# A helical minibinder on the surface of chorismate lyase

The binder covers a patch of an actinomycete chorismate lyase made of a leucine-rich helical stretch near the N-terminus, neighboring strands that carry both basic and hydrophobic side chains, and a loop near the C-terminus. All structures and binding effects described here are computed, and none has been measured.

Target sequence: MLLASDGSTTLLLEALTGGELTIDVLYQGRAYARDFPPEISDSIGVGTESEILVRRSRLRTATGEPISKNLVVARREHQSPMLGLLSDRHAPLGRGLVSLGLSQARHIVATGEDRWDESPAGEPCAYKAYVLVEQGNPVLYIHEKFNPLYVPLKQASCCG

Starting 82-residue binder: DSKFFKILTKFLKKQGFSEKEIEKIISIFEKKLKENGISLEKFDIDKKDEKFLDRLIKAFKKKGGSKEDFADILLLFVALRQ

Backbone model:
């Protein structure tokens, strides 16, 4: 069953952990773009004073350990059926997309390092950010960061 | 053309994917790489990444799904491991 995060990410993380994942929806509601980094508003084409739809969630292993944290941001003014999927805390995203017959493409905006804030140490972790585009229009911005115990940062050669 | 494609093909064959299936997966994956401006020239897959890729292919074979979905998973794998 696909969850609110991207179904491809769920399959990737299930392969890493060897088990099915569960989801916590930590927050879902309205916010203002000015309260977020400007790359988010730039990615979805809204001004800093625009109201946006926000969902924060995390995926956990069968033993309850957080494995990823996700931020999903959508344009309020879009009447995309995809926004309805964000409002349903229990509907799997992949099944909903198939039901609606939606065609979208992923455009990776950034990858890099973030802080893993499920740990008191805040150690560095990998993240990716991407935009889902529907018929040439950005609909969703998605930022996913990953527990470094499960998705370790690739080590750069420091002594090479 | 890269070491990654050789390893990917090897692991797909190990899981019983046909030549036609493998060619389709790679074709879709290459298209997604180009669409996202990602080059595998500097992607250096290590033994941990190989084990991860192998587990990913096994999971996809067991679960099933479209070749488009698998190509998206491969794109995410490369993006996270570069």

Substitutions always refer to the binder, and each mutant is built on, and compared with, the running best.

## Helices 3 and 4 against the target's helix and strands

The first mutant is F52M+I73V+L76D. The starting design has no reliable pose, so the old residues have no assignable contacts. The combination is computed to be favorable and becomes the running best. Met52 rests on target Leu16, and Val73 on Ser8 and Leu11. Asp76 hydrogen-bonds to target Ser8 and Thr9 and forms salt bridges with Arg106 and Lys128. A carboxylate suits this polar, basic spot, though the three substitutions share the credit.

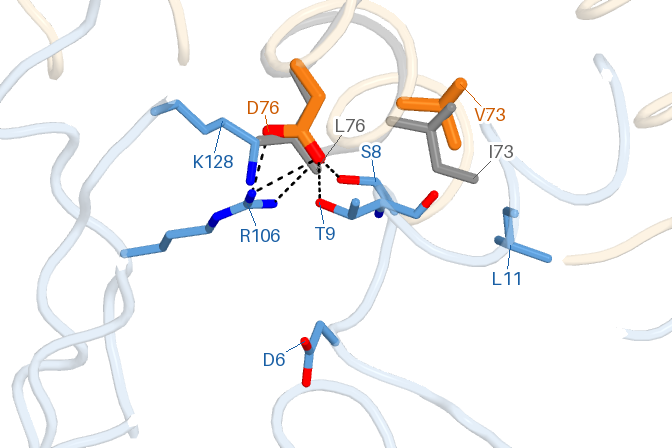
L76D+I73V near target Ser8, Thr9, Leu11, Arg106 and Lys128, with old side chains gray, new ones orange and target residues blue. Throughout, dashed lines are the polar contacts of just the one model drawn; the text goes by what most predictions agree on, which may be fewer bonds.

L80D+R81H replaces a leucine lying against target Lys128 and Phe146, and an arginine that bonds to the Pro152 backbone and, through its main chain, to Lys154. This is expected to reduce affinity sharply. No dependable pose remains, plausibly in part because a charge beside Phe146 is costly to bury.

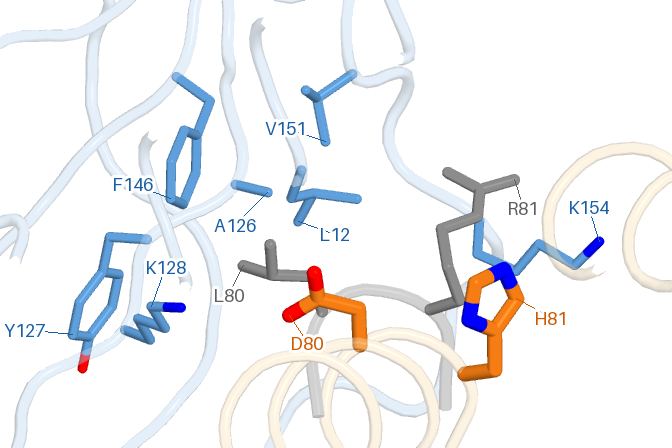
L80D+R81H with target Leu12, Lys128, Phe146, Val151 and Lys154.

In D46N+K63D+L80M, Leu80 changes along with Asp46, which touches target Lys154, and Lys63, which pairs with target Glu14. The result is computed to be unfavorable. Met80 keeps the leucine's partners, but Asn46 only grazes Lys154 and Asp63 loses the salt bridge. Putting an acid near Glu14 is a likely cost.

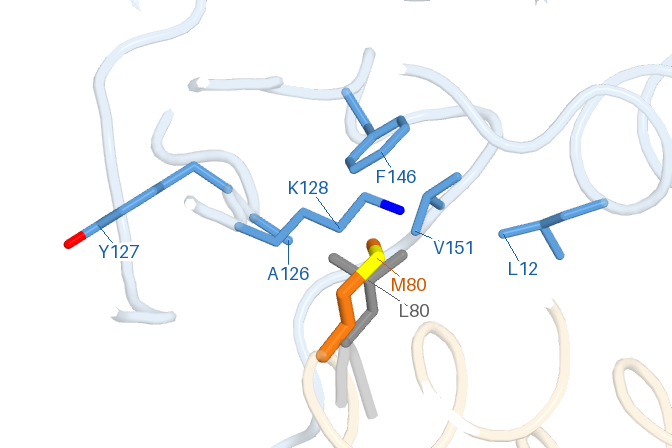
L80M beside target Leu12, Lys128, Phe146 and Val151.

L56V+D69L alters a leucine resting on target Leu12 and an aspartate with no lasting contact. The pair is expected to enhance affinity and is carried forward. Val56 only brushes the target helix, but Leu69 settles onto Ser8 and Leu11, and binder Met52 reaches Pro152. Covering Leu11 with a nonpolar side chain probably outweighs the packing lost at 56.

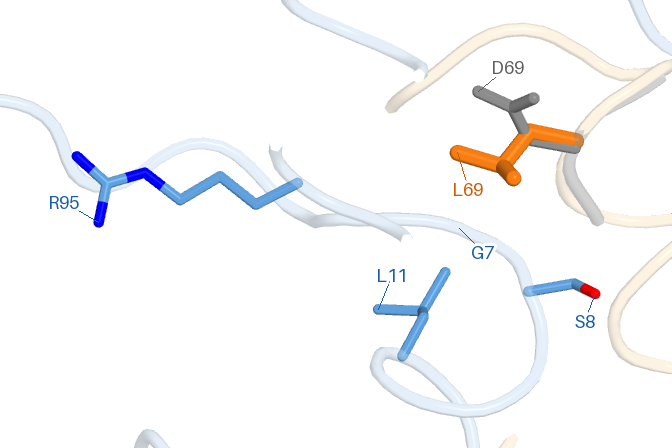
D69L near target Gly7, Ser8 and Leu11.

Next comes A59S+L80I, where Ala59 sits on target Ala15 and Leu80 on Lys128 and Phe146. It is computed to be favorable and takes over as the running best. Ser59 keeps its contact, while Ile80 adds target Leu12 and Val151. Binder Phe77 also reaches Leu12, and Asn36 packs against target Ile108. The beta-branched isoleucine seems to fit this hydrophobic pocket more fully.

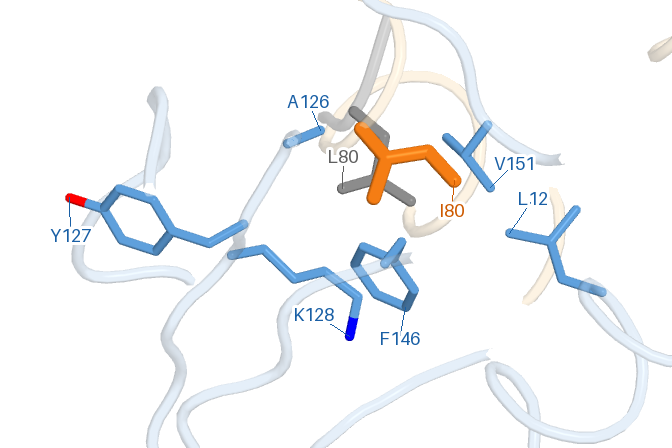
L80I among target Leu12, Lys128, Phe146 and Val151.

G64L+L69Y changes a loop glycine that grazes target Leu3 and the leucine covering Ser8 and Leu11. A large reduction in affinity is expected. Tyr69 retains those partners and bonds to the Gly7 backbone, but Leu64 finds no partner, and binder Asp72 loses its salt bridge to target Arg106. The ring may shift helix 4, or the loop may need glycine's flexibility.

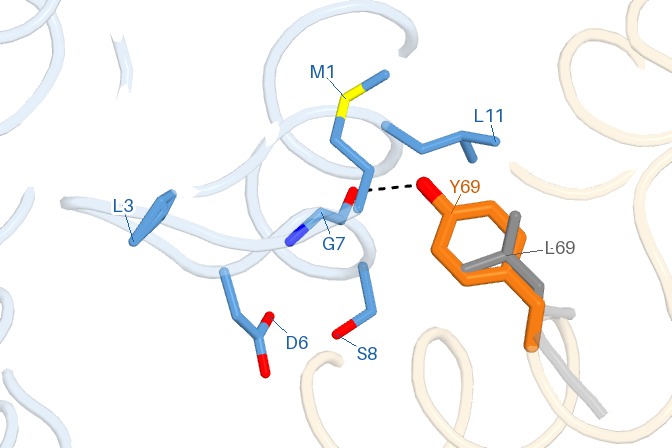
L69Y beside target Gly7, Ser8 and Leu11.

## The strand edge around target Ile108

In T9I+D54K+A79V, binder Thr9 and Asp54 have no stable target contact, and Ala79 skims Ile108, Thr111 and Lys128. The computed effect is neutral, so the running best stands. Ile9 and Lys54 remain unengaged. Val79 packs against Ile108 and Lys128, but binder Leu75 loses Ile108, perhaps an even trade.

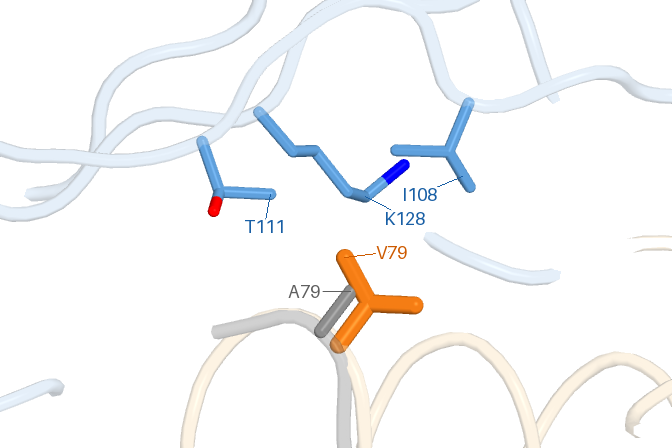
A79V facing target Ile108, Thr111 and Lys128.

N36H+F77L replaces an asparagine that touches target Ile108 and bonds to its backbone, and a phenylalanine lying on Leu12. Affinity is expected to stay much the same, and neither substitution is kept. His36 preserves the hydrogen bond and adds contact with His107, while Leu77 still covers Leu12. Both sites apparently tolerate a replacement that does the same job.

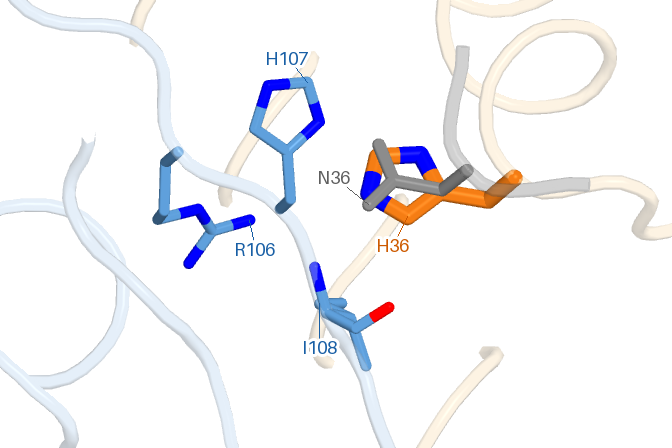
N36H along target Arg106, His107 and Ile108.

## Helix 4 and the target's C-terminal loop

D76I+I80L+R81M alters the aspartate linking target Ser8, Thr9, Arg106 and Lys128, the isoleucine in the Phe146 pocket, and the arginine bonded to the Pro152 backbone. It is computed to be strongly unfavorable. Ile76 fills the site without hydrogen bonds or salt bridges, Leu80 misses Leu12, and Met81 merely leans on Lys154. Nonpolar packing seems a poor replacement for these polar links.

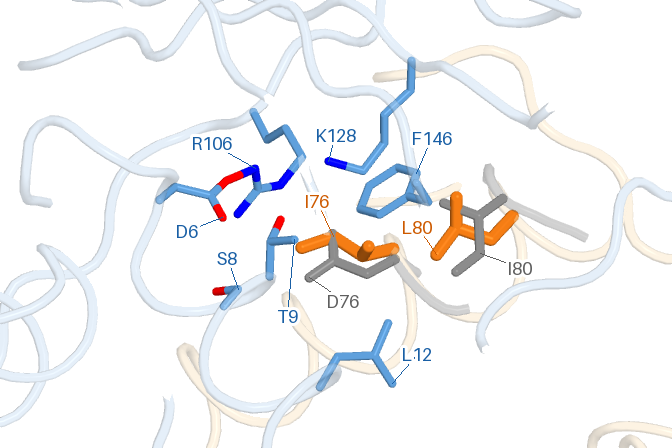
D76I+I80L with target Ser8, Thr9, Leu12, Arg106, Lys128 and Phe146.

With I38L+L69N, the old residues are a loop isoleucine grazing target Ile108 and the leucine on Ser8 and Leu11. The mutant is expected to reduce affinity. Leu38 behaves much as before, but Asn69 disengages and the salt bridge from binder Asp72 to target Arg106 disappears. Like the original aspartate, asparagine is probably too polar to cover Leu11.

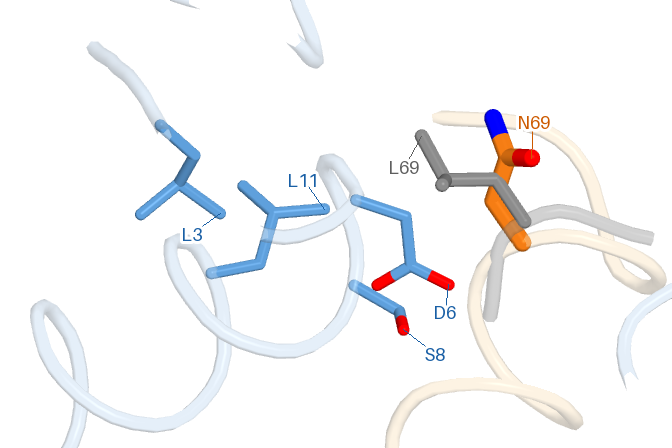
L69N near target Ser8 and Leu11.

I38V+K63F+R81W changes Ile38 again, along with Lys63, which contacts target Leu3 and Glu14, and Arg81 at Pro152. The computed effect is highly unfavorable. Val38 loses touch, and Phe63 trades its salt bridge for packing on Leu11. Trp81 spreads over Val151, Pro152 and Lys154 and still bonds to the backbone. Losing the two positive charges may matter more than the added packing.

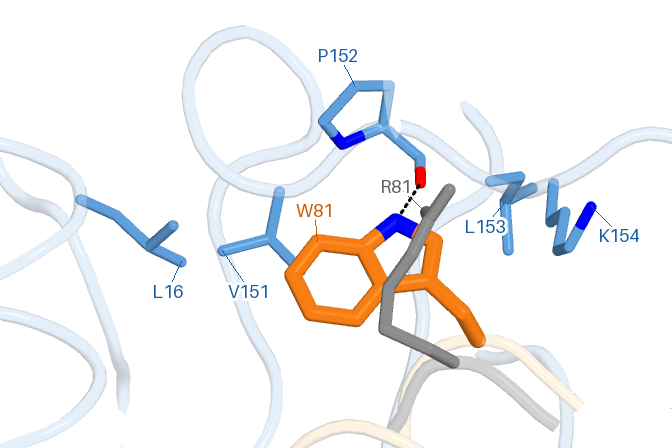
R81W against target Val151, Pro152 and Lys154.

K20S+K48L+R81F replaces Lys20, which has no target partner, Lys48, which brushes target Pro152, and Arg81. Here too, affinity is expected to fall steeply. Ser20 and Leu48 make no steady contact. Phe81 lies on target Leu16 and Val151 without the backbone bond, and binder Asp44 and Asp49 both release Lys154. The hold on this loop appears to loosen as a whole.

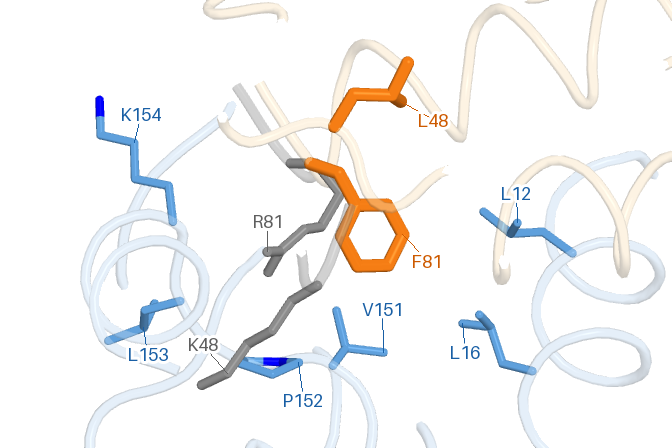
R81F+K48L near target Leu16, Val151, Pro152 and Lys154.

In K48I+F77M+A79P, the old residues lightly touch target Pro152, pack against Leu12 and skim the Ile108 strand, respectively. The combination is computed to be very unfavorable, and no credible pose emerges. Proline is the main suspect, since it lacks the amide hydrogen needed within helix 4.

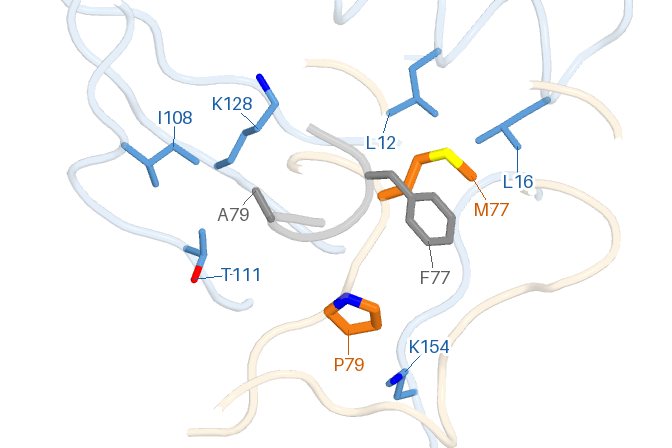
F77M+A79P laid onto the earlier design's pose, near target Leu12, Ile108, Thr111 and Lys128.

## Backbone contacts around the rim

Q15E+N36Q+A79V combines changes at binder Gln15, which has no stable contact, Asn36, which bonds to the target Ile108 backbone, and Ala79, which skims that strand. It is expected to enhance affinity, and all three substitutions join the running best. Gln36 bonds to the backbones of both Arg106 and Ile108, Val79 packs against Ile108 and Lys128, and Glu15 stays unengaged. Since A79V appeared in a neutral mutant earlier, Gln36 is a plausible contributor, but it is not isolated.

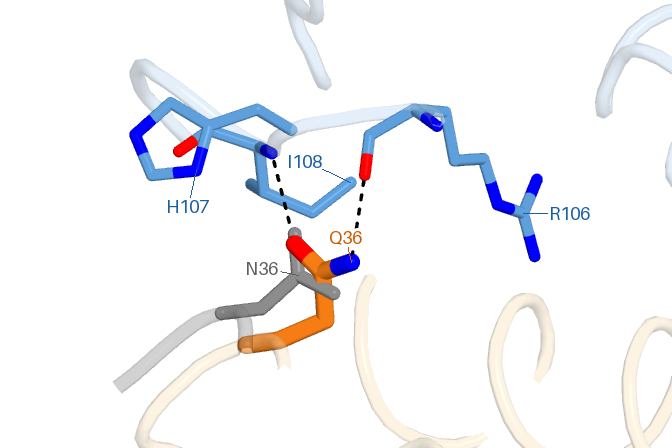
N36Q beside target Arg106, His107 and Ile108.

Q36N+R55K+R81L alters three residues that bond to target backbone: Gln36 at Arg106 and Ile108, Arg55 at Ala15 and Leu16, and Arg81 at Pro152. It is computed to be markedly unfavorable. Asn36 keeps both partners, so glutamine's extra length is not essential for them. Lys55 and Leu81 lose their hydrogen bonds, and binder Ile80 slips off target Leu12 and Lys128, making the two arginines the likelier cause.

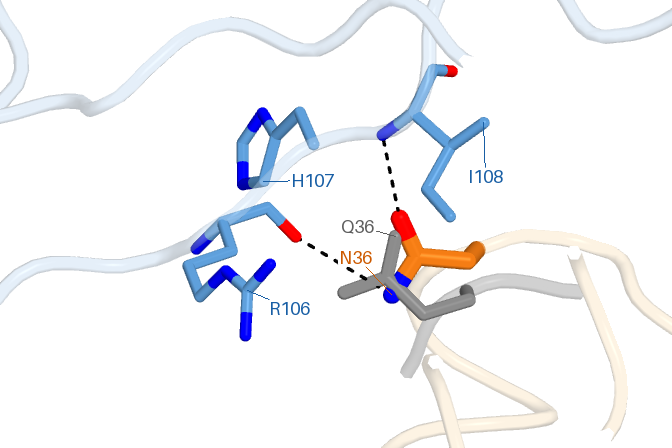
Q36N along target Arg106, His107 and Ile108.

K48A+R55K+R81K changes the same arginines, plus the lysine grazing target Pro152. Affinity is expected to drop, though less severely. Ala48 makes no contact and Lys55 again barely reaches the target helix, but Lys81 keeps the Pro152 bond. This suggests that position 81 prefers a long, positively charged donor, and that lysine cannot match arginine's hold on the backbone at 55.

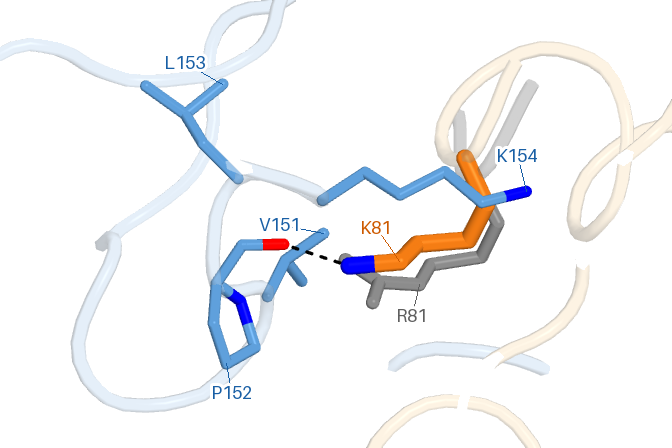
R81K beside target Val151, Pro152 and Lys154.

E19D+L75F replaces a glutamate with no target contact and a leucine just touching target Arg106. No appreciable change in affinity is expected, and the running best stays. Asp19 remains unengaged. Phe75 packs against Ile108, but binder Asp72 loses its main-chain bond to Arg106, which may cancel the gain.

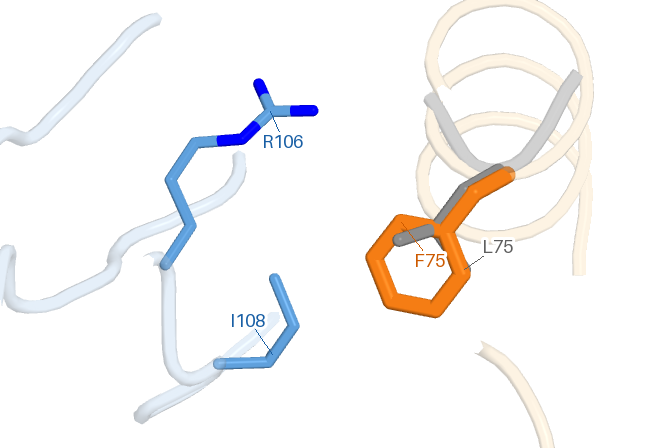
L75F near target Arg106 and Ile108.

## The interface as a whole

The best design carries Q15E+N36Q+F52M+L56V+A59S+D69L+I73V+L76D+A79V+L80I. It is computed to be far more favorable than the start, with a confidently predicted interface.

Final binder sequence: DSKFFKILTKFLKKEGFSEKEIEKIISIFEKKLKEQGISLEKFDIDKKDEKMLDRVIKSFKKKGGSKELFADVLLDFVVIRQ

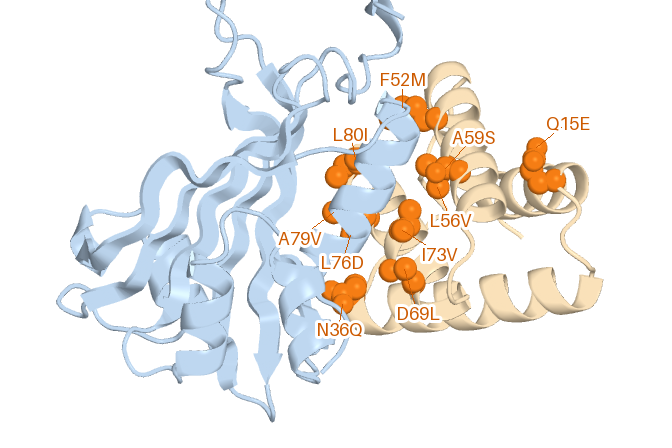
The final complex, with the target pale blue, the binder pale orange and side chains that differ from the start as orange spheres.

The predictions favor a hydrophobic face secured by polar contacts, although no substitution was tried alone. Binder helix 4 carries most of it: Leu69, Val73 and Phe77 cover target Leu11 and Leu12, Val79 meets Ile108, and Ile80 fills the pocket by Phe146 and Val151. Met52 and Ser59 add cover over target Leu16 and Ala15.

The target's charges call for complementary partners: binder Asp76 at Arg106 and Lys128, Asp72 at Arg106, Asp49 at Lys154, and Lys63 at Glu14. Its exposed backbone is best served by arginines at binder positions 55 and 81 and a hydrogen-bonding side chain at 36.

The predictions argue against short polar residues or tyrosine at 69, an acid at 80, proline within helix 4, and replacing the charged residues at 63, 76 or 81 with hydrophobic ones, even when the replacement packs more extensively.